Scientist: How does a nanobody grip a site where greasy side chains lie among acids, amides and backbone groups that need hydrogen-bond partners? The target is the glycine cleavage system H protein from Flavobacteriaceae.

Target sequence: MLQVPKNRYYTKDHLWLQKIGIYDFYVGITDFGQKELGTIDLIELTPKKKLLKEGTSWGVVYGINNILNLMTPFDCVILERNEELQKHITYINTAPYKYWFAILSSKIETASLLTYQEYKELTQ

Starting nanobody, numbered sequentially along the chain: EVQLVESGGGLVQTGDSLRLSCAASGSISEDVGMAWFRQAPGKQRELVARVRSEGDPAYADFAKVRFTISRDTAKQTVYLQMSSLRPEDTAVYYCAVAEGNRNYWGQGTQVTVSS

Modelled complex:
């Protein structure tokens, strides 16, 4: 059964966002995203750039079944990349909502993001 | 729509070299990575290497020394140069790309390394 926590926002590209400040969000991949990937082999968060444009990739996750581009959900600044992810890669498959990939910062309104209900409908 | 076609597999001896090619048709963004995966009989599929238009290639541990991935962006083709082949490299090798939120896979090319 897919887990879709109610206290997060989602994207059509299988990211979850959790607001942690006025402008700041943890971001990671959803339970649906990790299931589509299967066992995850490699996570690569791109590059030194701090400014991300909506619709561009900021990283890639390679699983045995699929590849997932981490699509920038809105124009933002990437404040931090979780450099410990590769060391804990298997935990992403078992606890995807516990292991964030990055911290993003933006003054956006969350109206452009999916609610848990909208995301559940998308992934059924 | 993107279609991927692998070629270059075959039967070789331990210690031989082999070059795999993967040609893509259709439109691929320059930012996306192209990757090689392999699946040996009775084993799970695993990443071998990946390359983007910019930045360094990445390799699985078993491939770091013996394999080289490269890309010709103009031809939309990715290559996997394999050297010092061993029997444990016997597998079907697949090319893959993720464009946006869609994944495309080739049909695979068999590599068989005899003792």
């Amino acid at each position: 059964m897919l887990q879709v926590p109610k206290n997060r926002y989602y994207t059509k590209d299988h990211l979850w966002l959790q607001k942690i400040g006025i402008y700041d969000f943890y971001v990671g991949i959803t339970d649906f995203g990790q299931k589509e990937l299967g066992t995850i082999d490699l996570i690569e968060l791109t590059p030194k750039k701090k400014l991300l444009k909506e619709g561009t990739s900021w990283g890639v996750v390679y699983g045995i079944n699929n590849i997932l581009n981490l699509m920038t959900p809105f124009d933002c600044v990437i404040l931090e990349r979780n450099e410990e992810l590769q060391k804990h890669i298997t935990y992403i498959n078992t606890a995807p909502y516990k292991y964030w990939f990055a911290i993003l910062s933006s003054k956006i309104e969350t109206a452009s993001l999916l609610t848990y209900q909208e995301y559940k409908e998308l992934t059924q | 729509e993107v279609q991927l076609v692998e070629s270059g597999g075959g039967l070789v001896q331990t210690g031989d070299s082999l070059r795999l090619s993967c040609a893509a048709s259709g439109s691929i963004s320059e930012d996306v990575g192209m990757a090689w995966f392999r699946q040996a009989p009775g084993k799970q599929r695993e990443l071998v290497a990946r390359v983007r238009s910019e930045g360094d290639p990445a390799y699985a541990d078993f491939a770091k020394v013996r394999f080289t991935i490269s890309r010709d962006t103009a031809k939309q083709t990715v290559y996997l140069q394999m050297s010092s082949l061993r029997p444990e490299d016997t597998a079907v090798y697949y090319c893959a790309v993720a464009e946006g939120n869609r994944n495309y896979w080739g049909q695979g090319t068999q590599v068989t390394v005899s003792s």

Colleague: All structures and outcomes here are computed, with no experimental check. Initially, the binder's framework covers target Leu42, Tyr62 and Ile67, its CDR2 Arg50 pairs with target Glu44, and its CDR3 hydrogen-bonds to target Asp13, Ile67 and Asn69. Each variant is built on, and compared with, the best design so far.

Scientist: Does R52I, in CDR2, impair binding?

Colleague: Yes, predicted binding is impaired. Arg52 only grazes target Thr46, Ser57, Gly59 and Val60, whereas isoleucine packs on Tyr62. Elsewhere, binder Asn103 trades packing on target Ile67 for a hydrogen bond to Asn66. These contacts don't clearly explain the decline.

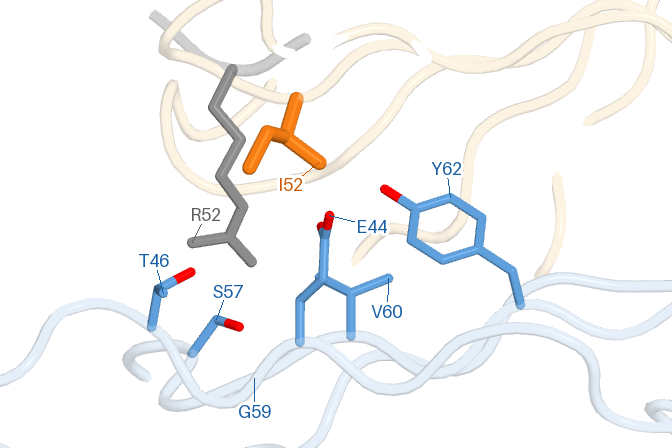
R52I near target Val60 and Tyr62, with the old side chain gray, the new one orange and target residues blue. Dashes in these pictures mark polar contacts in a single prediction; some don't hold up in repeat predictions, and the text doesn't count them.

Scientist: Would you expect R102I, in CDR3, to loosen the hold?

Colleague: No, it is predicted to tighten it, and the swap is kept. Neither side chain steadily touches the target, so the effect may be indirect. Binder Asn103 gains a hydrogen bond to target Asn66, while binder Arg45 loses one to Asn65's backbone.

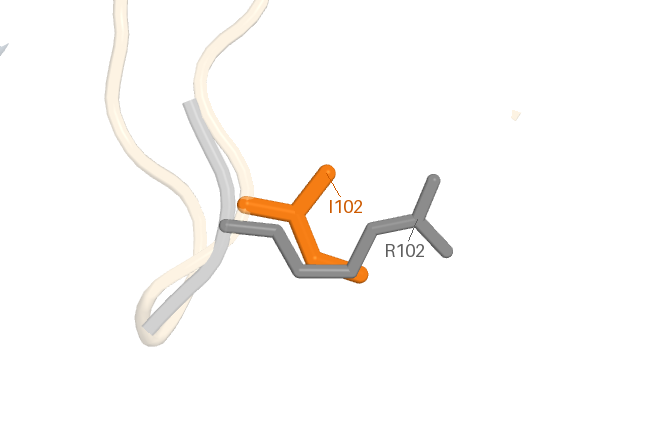
R102I, with no target residue close enough to draw.

Scientist: Is A98W, in CDR3, predicted to strengthen or weaken binding?

Colleague: Neither; predicted binding stays about the same, so alanine remains. Ala98 packs on target Ile67 and bonds through its backbone to Asn69. Tryptophan spreads over Val60, Tyr62 and Ile67 but loses that bond, so gains and losses may cancel.

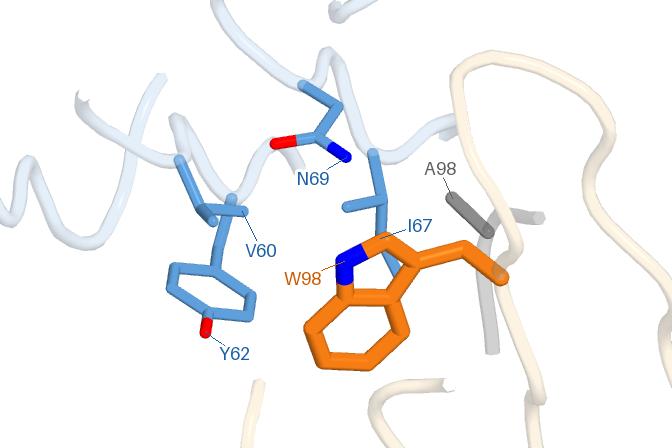
A98W beside target Val60, Tyr62, Ile67 and Asn69.

Scientist: Does R52F improve on the best design so far?

Colleague: No, modelled binding declines. Phenylalanine packs on target Val60, which arginine only brushes, but binder Asn103 loses its bond to target Asn66. Again, extra hydrophobic contact from position 52 doesn't pay.

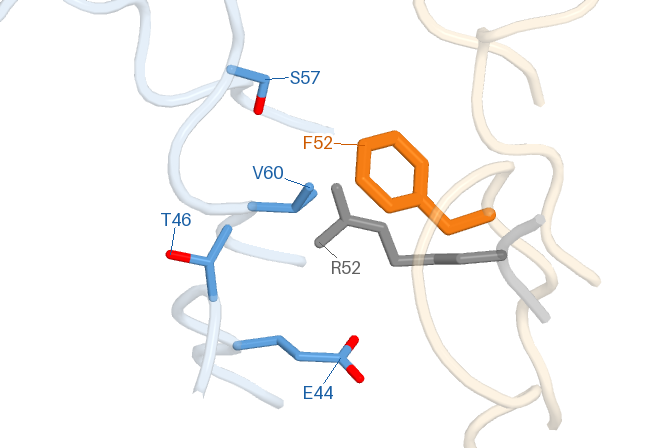
R52F near target Glu44 and Val60.

Scientist: Does R50D+N103D leave the target bound more firmly?

Colleague: No, far less firmly in the prediction, with no reliable binding arrangement. Aspartate at 50 would replace Arg50's salt bridge to target Glu44 with like charges. At 103 it removes an amide that hydrogen-bonds to target Asn66 and Ile67's backbone. Either could be responsible.

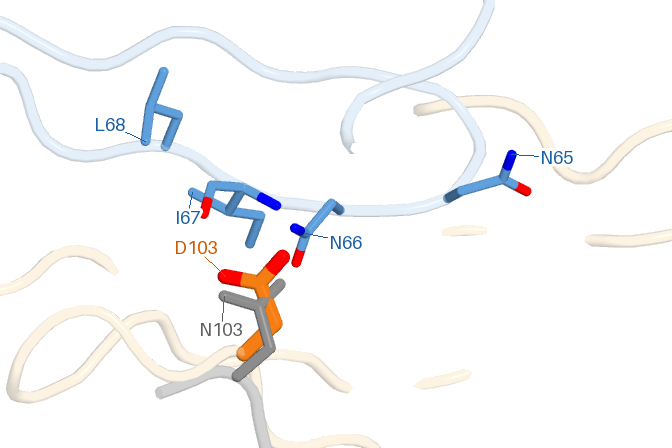
N103D laid onto the earlier design's pose, near target Asn66 and Ile67.

Scientist: Does V32A+P57T impair binding?

Colleague: No, predicted binding is left intact, but without a gain neither swap is kept. These CDR1 and CDR2 positions make no lasting target contact before or after, though binder Ala98 loses its backbone bond to target Asn69.

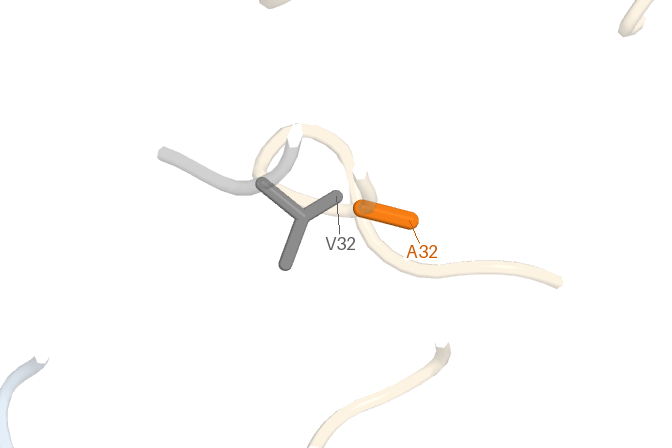
V32A, with no target residue within drawing range.

Scientist: Would you expect N101S, in CDR3, to loosen the hold?

Colleague: Yes, the modelled hold loosens. Asn101 hydrogen-bonds to target Asp13, while the shorter serine merely rests against it. Binder Gly100 also loses its backbone bond to target Asn69, and binder Leu47 its packing on Asp41. Asparagine may help seat the loop.

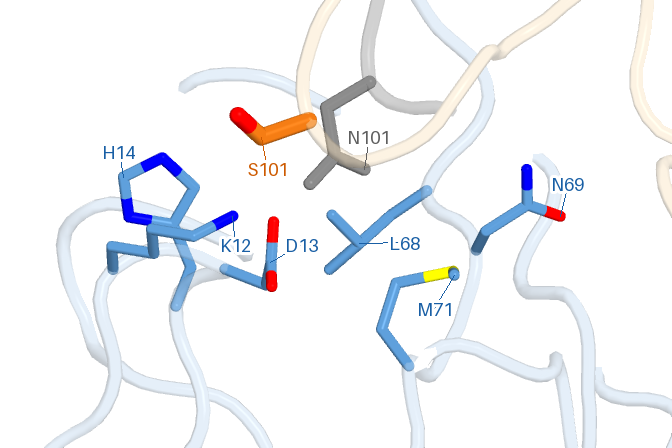
N101S beside target Asp13 and Asn69.

Scientist: Does A58S+N101L strengthen or weaken binding?

Colleague: It is predicted to weaken it greatly, leaving no dependable pose. Ala58, in CDR2, only skims target Leu42 and Glu44. Leucine at 101 cannot replace asparagine's side-chain bond to target Asp13, making it the likelier cause, though the swaps aren't separated.

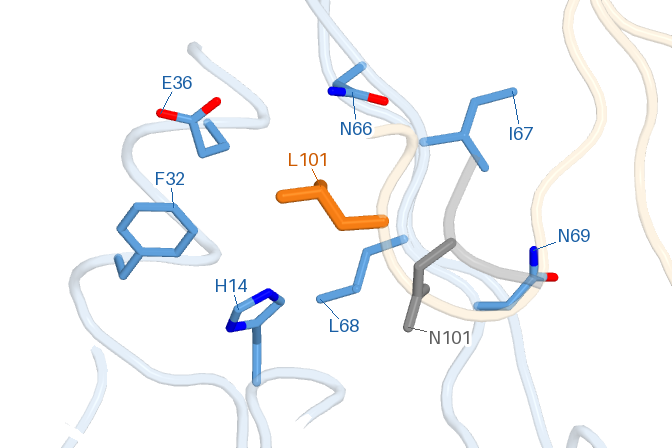
N101L near target His14, Leu68 and Asn69.

Scientist: Does N103A improve on the best design so far?

Colleague: No, computed binding falls sharply, and the complex becomes uncertain. Asn103 packs on target Ile67 and hydrogen-bonds to its backbone and to Asn66. Alanine's methyl group offers no such bonds and less surface, suggesting that this amide anchors CDR3.

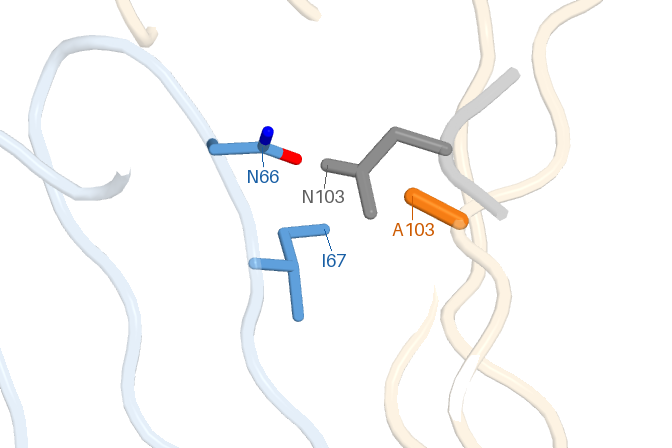
N103A beside target Asn66 and Ile67.

Scientist: Is the target bound more firmly with E30D+N101S?

Colleague: No, less firmly by prediction. Position 30, in CDR1, has no steady target contact with either acid. Here Ser101 does hydrogen-bond to target Asp13, so that bond alone apparently isn't enough.

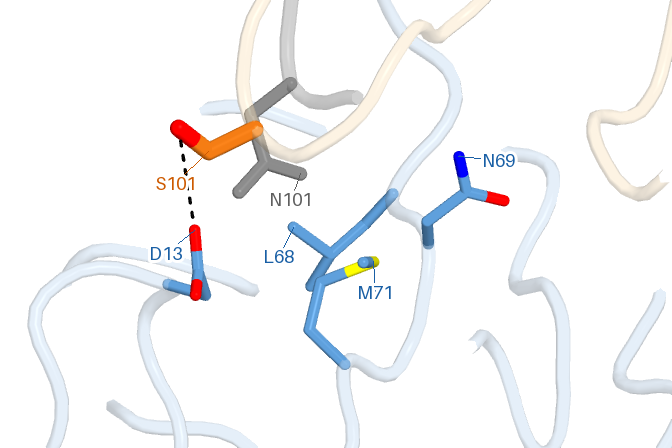
N101S near target Asp13, Leu68 and Asn69.

Scientist: Does A98Q+G100S impair binding?

Colleague: Yes, severely in the prediction, and no trustworthy pose emerges. Ala98 and Gly100 both meet target Asn69 through their backbones. Glutamine puts a polar group by target Ile67, and serine may restrict a turn that glycine allows. Since tryptophan is tolerated at 98, size there is an unlikely explanation by itself.

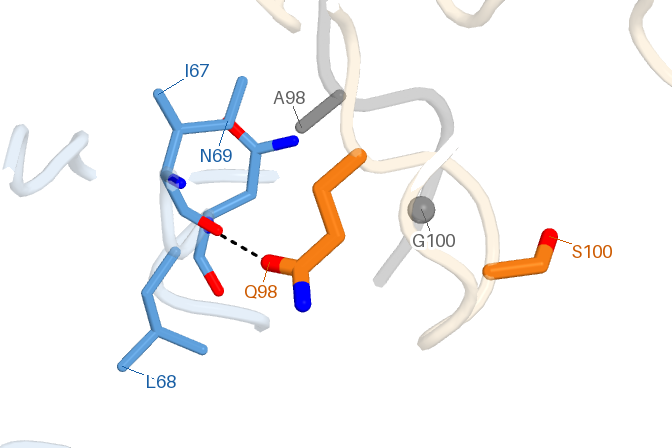
A98Q+G100S beside target Ile67, Leu68 and Asn69.

Scientist: Would you expect N101E to loosen the hold?

Colleague: Yes, the predicted hold is far looser, with no settled arrangement. A hydrogen-bond donor to target Asp13 becomes a carboxylate, which probably repels it.

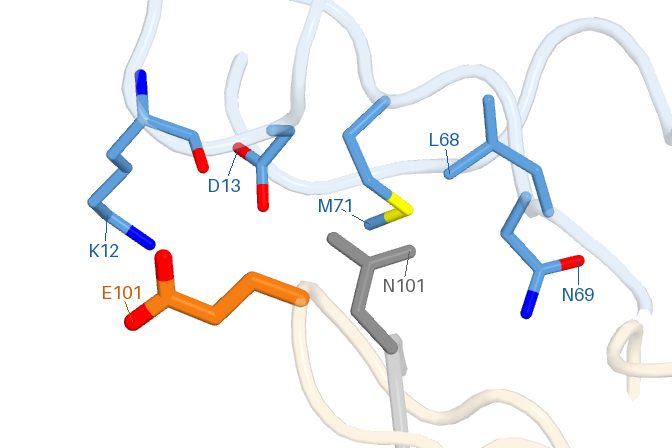
N101E near target Lys12, Asp13 and Asn69.

Scientist: Does V32A+G33I, in CDR1, strengthen or weaken binding?

Colleague: It is predicted to strengthen it, and both swaps join R102I. Gly33 hardly reaches target Tyr62, while isoleucine packs on both Val60 and Tyr62. Binder Gln44 and Arg50 gain hydrogen bonds to target Thr39 and Tyr62, respectively, though binder Ala98 loses its bond to Asn69. Position 32 still makes no steady contact, so covering the hydrophobic patch is the likely benefit, although G33I isn't tried alone.

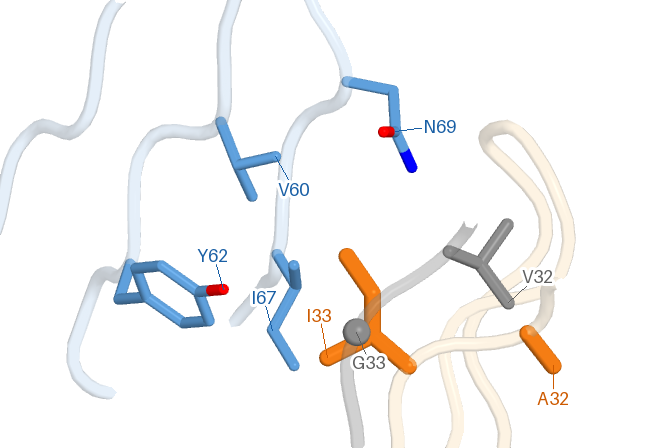
V32A+G33I by target Val60, Tyr62 and Ile67.

Scientist: Does I33V+N101T improve on this design?

Colleague: No, predicted binding declines. Valine, one carbon shorter, keeps target Tyr62 but loses Val60. Asn101 here bonds to both target Asp13 and Asn69's backbone, whereas threonine only packs on Asp13. Both losses could contribute.

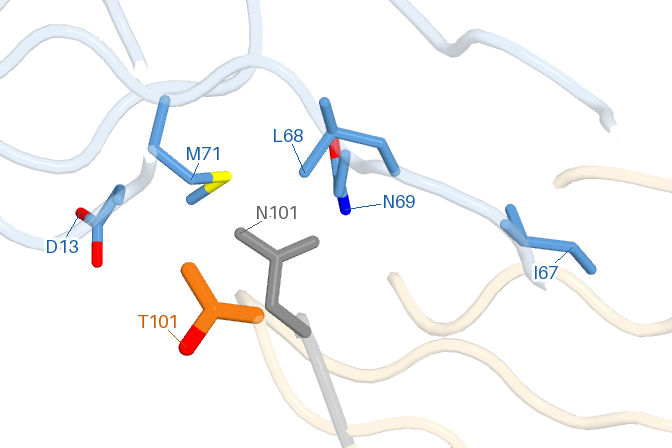
N101T near target Asp13 and Asn69.

Scientist: Is the target bound more firmly with N103D alone?

Colleague: No, far less firmly in the model, which finds no convincing pose. Aspartate has nearly asparagine's shape, but is charged and cannot donate a hydrogen bond. That probably undoes the pairing with target Asn66 and Ile67's backbone.

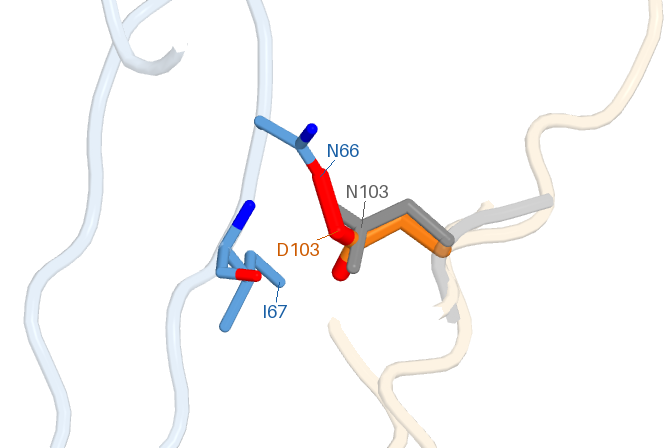
N103D beside target Asn66 and Ile67.

Scientist: Does I33R+G100I impair binding?

Colleague: Yes, predicted binding is heavily impaired and the pose unresolved. Arginine brings charge where Ile33 covers target Val60 and Tyr62. Branched isoleucine may distort the backbone that Gly100 presents to target Asn69. Their effects can't be separated.

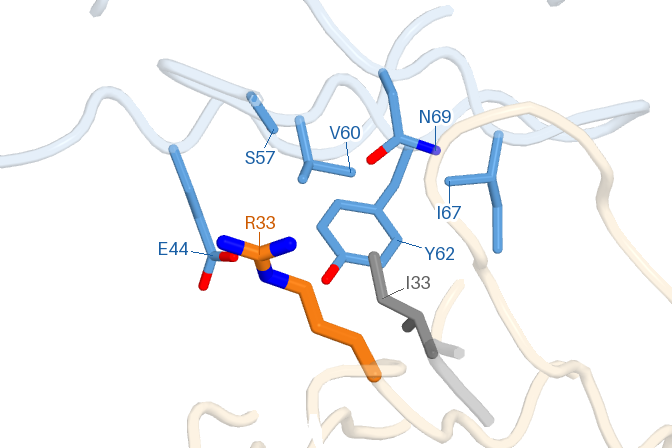
I33R near target Val60, Tyr62 and Ile67.

Scientist: Would you expect N103Y to loosen the hold?

Colleague: Yes, greatly, according to the prediction. Tyrosine keeps the packing on target Asn66 and Ile67 and the bond to Ile67's backbone, but not the bond to Asn66. Binder Ile33, Gln44 and Leu47 lose contacts with target Tyr62, Thr39 and Asp41, respectively, suggesting that the bulky ring shifts the whole binder.

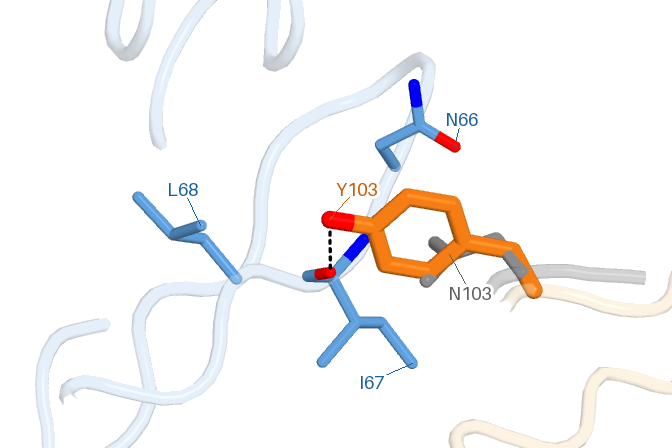
N103Y beside target Asn66, Ile67 and Leu68.

Scientist: Does R52P+A58G strengthen or weaken binding?

Colleague: It is predicted to strengthen it, and both are kept. Arg52, by now salt-bridged to target Glu44, becomes a proline that just grazes Tyr62, and position 58 loses its faint touch on Glu44. Binder Arg50 gains packing on target Leu42 but loses its hydrogen bond to Tyr62. The contacts explain little; a stiff proline and a flexible glycine may reshape CDR2.

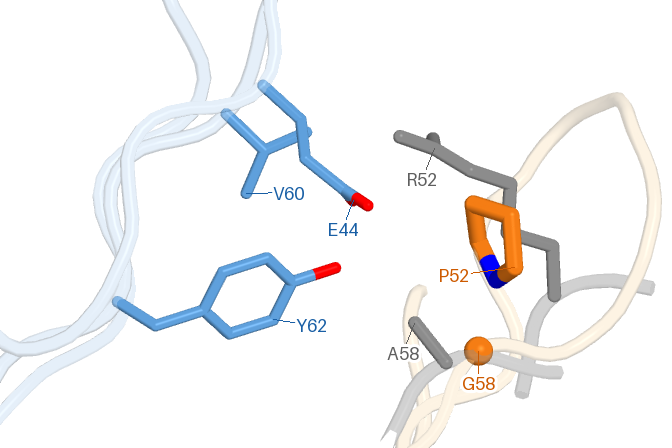
R52P+A58G near target Glu44, Val60 and Tyr62.

Scientist: Which design is best overall?

Colleague: The one with V32A+G33I+R52P+A58G+R102I. It has a confidently modelled interface and is predicted to bind far better than the starting nanobody.

Final sequence: EVQLVESGGGLVQTGDSLRLSCAASGSISEDAIMAWFRQAPGKQRELVARVPSEGDPGYADFAKVRFTISRDTAKQTVYLQMSSLRPEDTAVYYCAVAEGNINYWGQGTQVTVSS

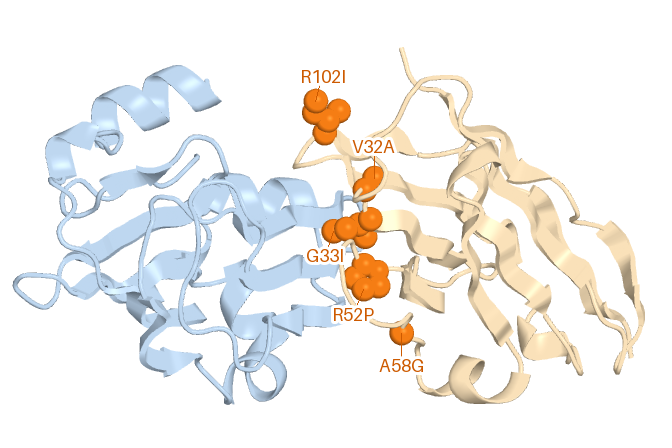
The final complex, with the target pale blue, the binder pale orange and side chains that differ from the start as orange spheres.

Scientist: So what does this target want from a binder?

Colleague: The predictions favor hydrophobic cover beside precisely placed polar groups. Binder Ile33 covers target Val60, Tyr62 and Ile67, supported by Phe37, Leu47 and Ala98. Binder Arg50 and Glu54 meet opposite charges on target Glu44 and Lys49, while binder Gln44, Arg45 and Trp105 hydrogen-bond to target Thr39 and the backbone of Ile64 and Asn65.

In CDR3, they favor asparagine at 101 for target Asp13 and Asn69, and at 103 for Ile67's backbone; every variant replacing either fares worse. Glycine at 100 also looks worth keeping, though it is only changed alongside other swaps. Isoleucine at 102 and the Pro52 and Gly58 pair seem to help indirectly.

They disfavor acids at 101 or 103, a tiny or bulky side chain at 103, and isoleucine or phenylalanine at 52. Added hydrophobic contact appears useful only while the CDR3 amides keep their fit.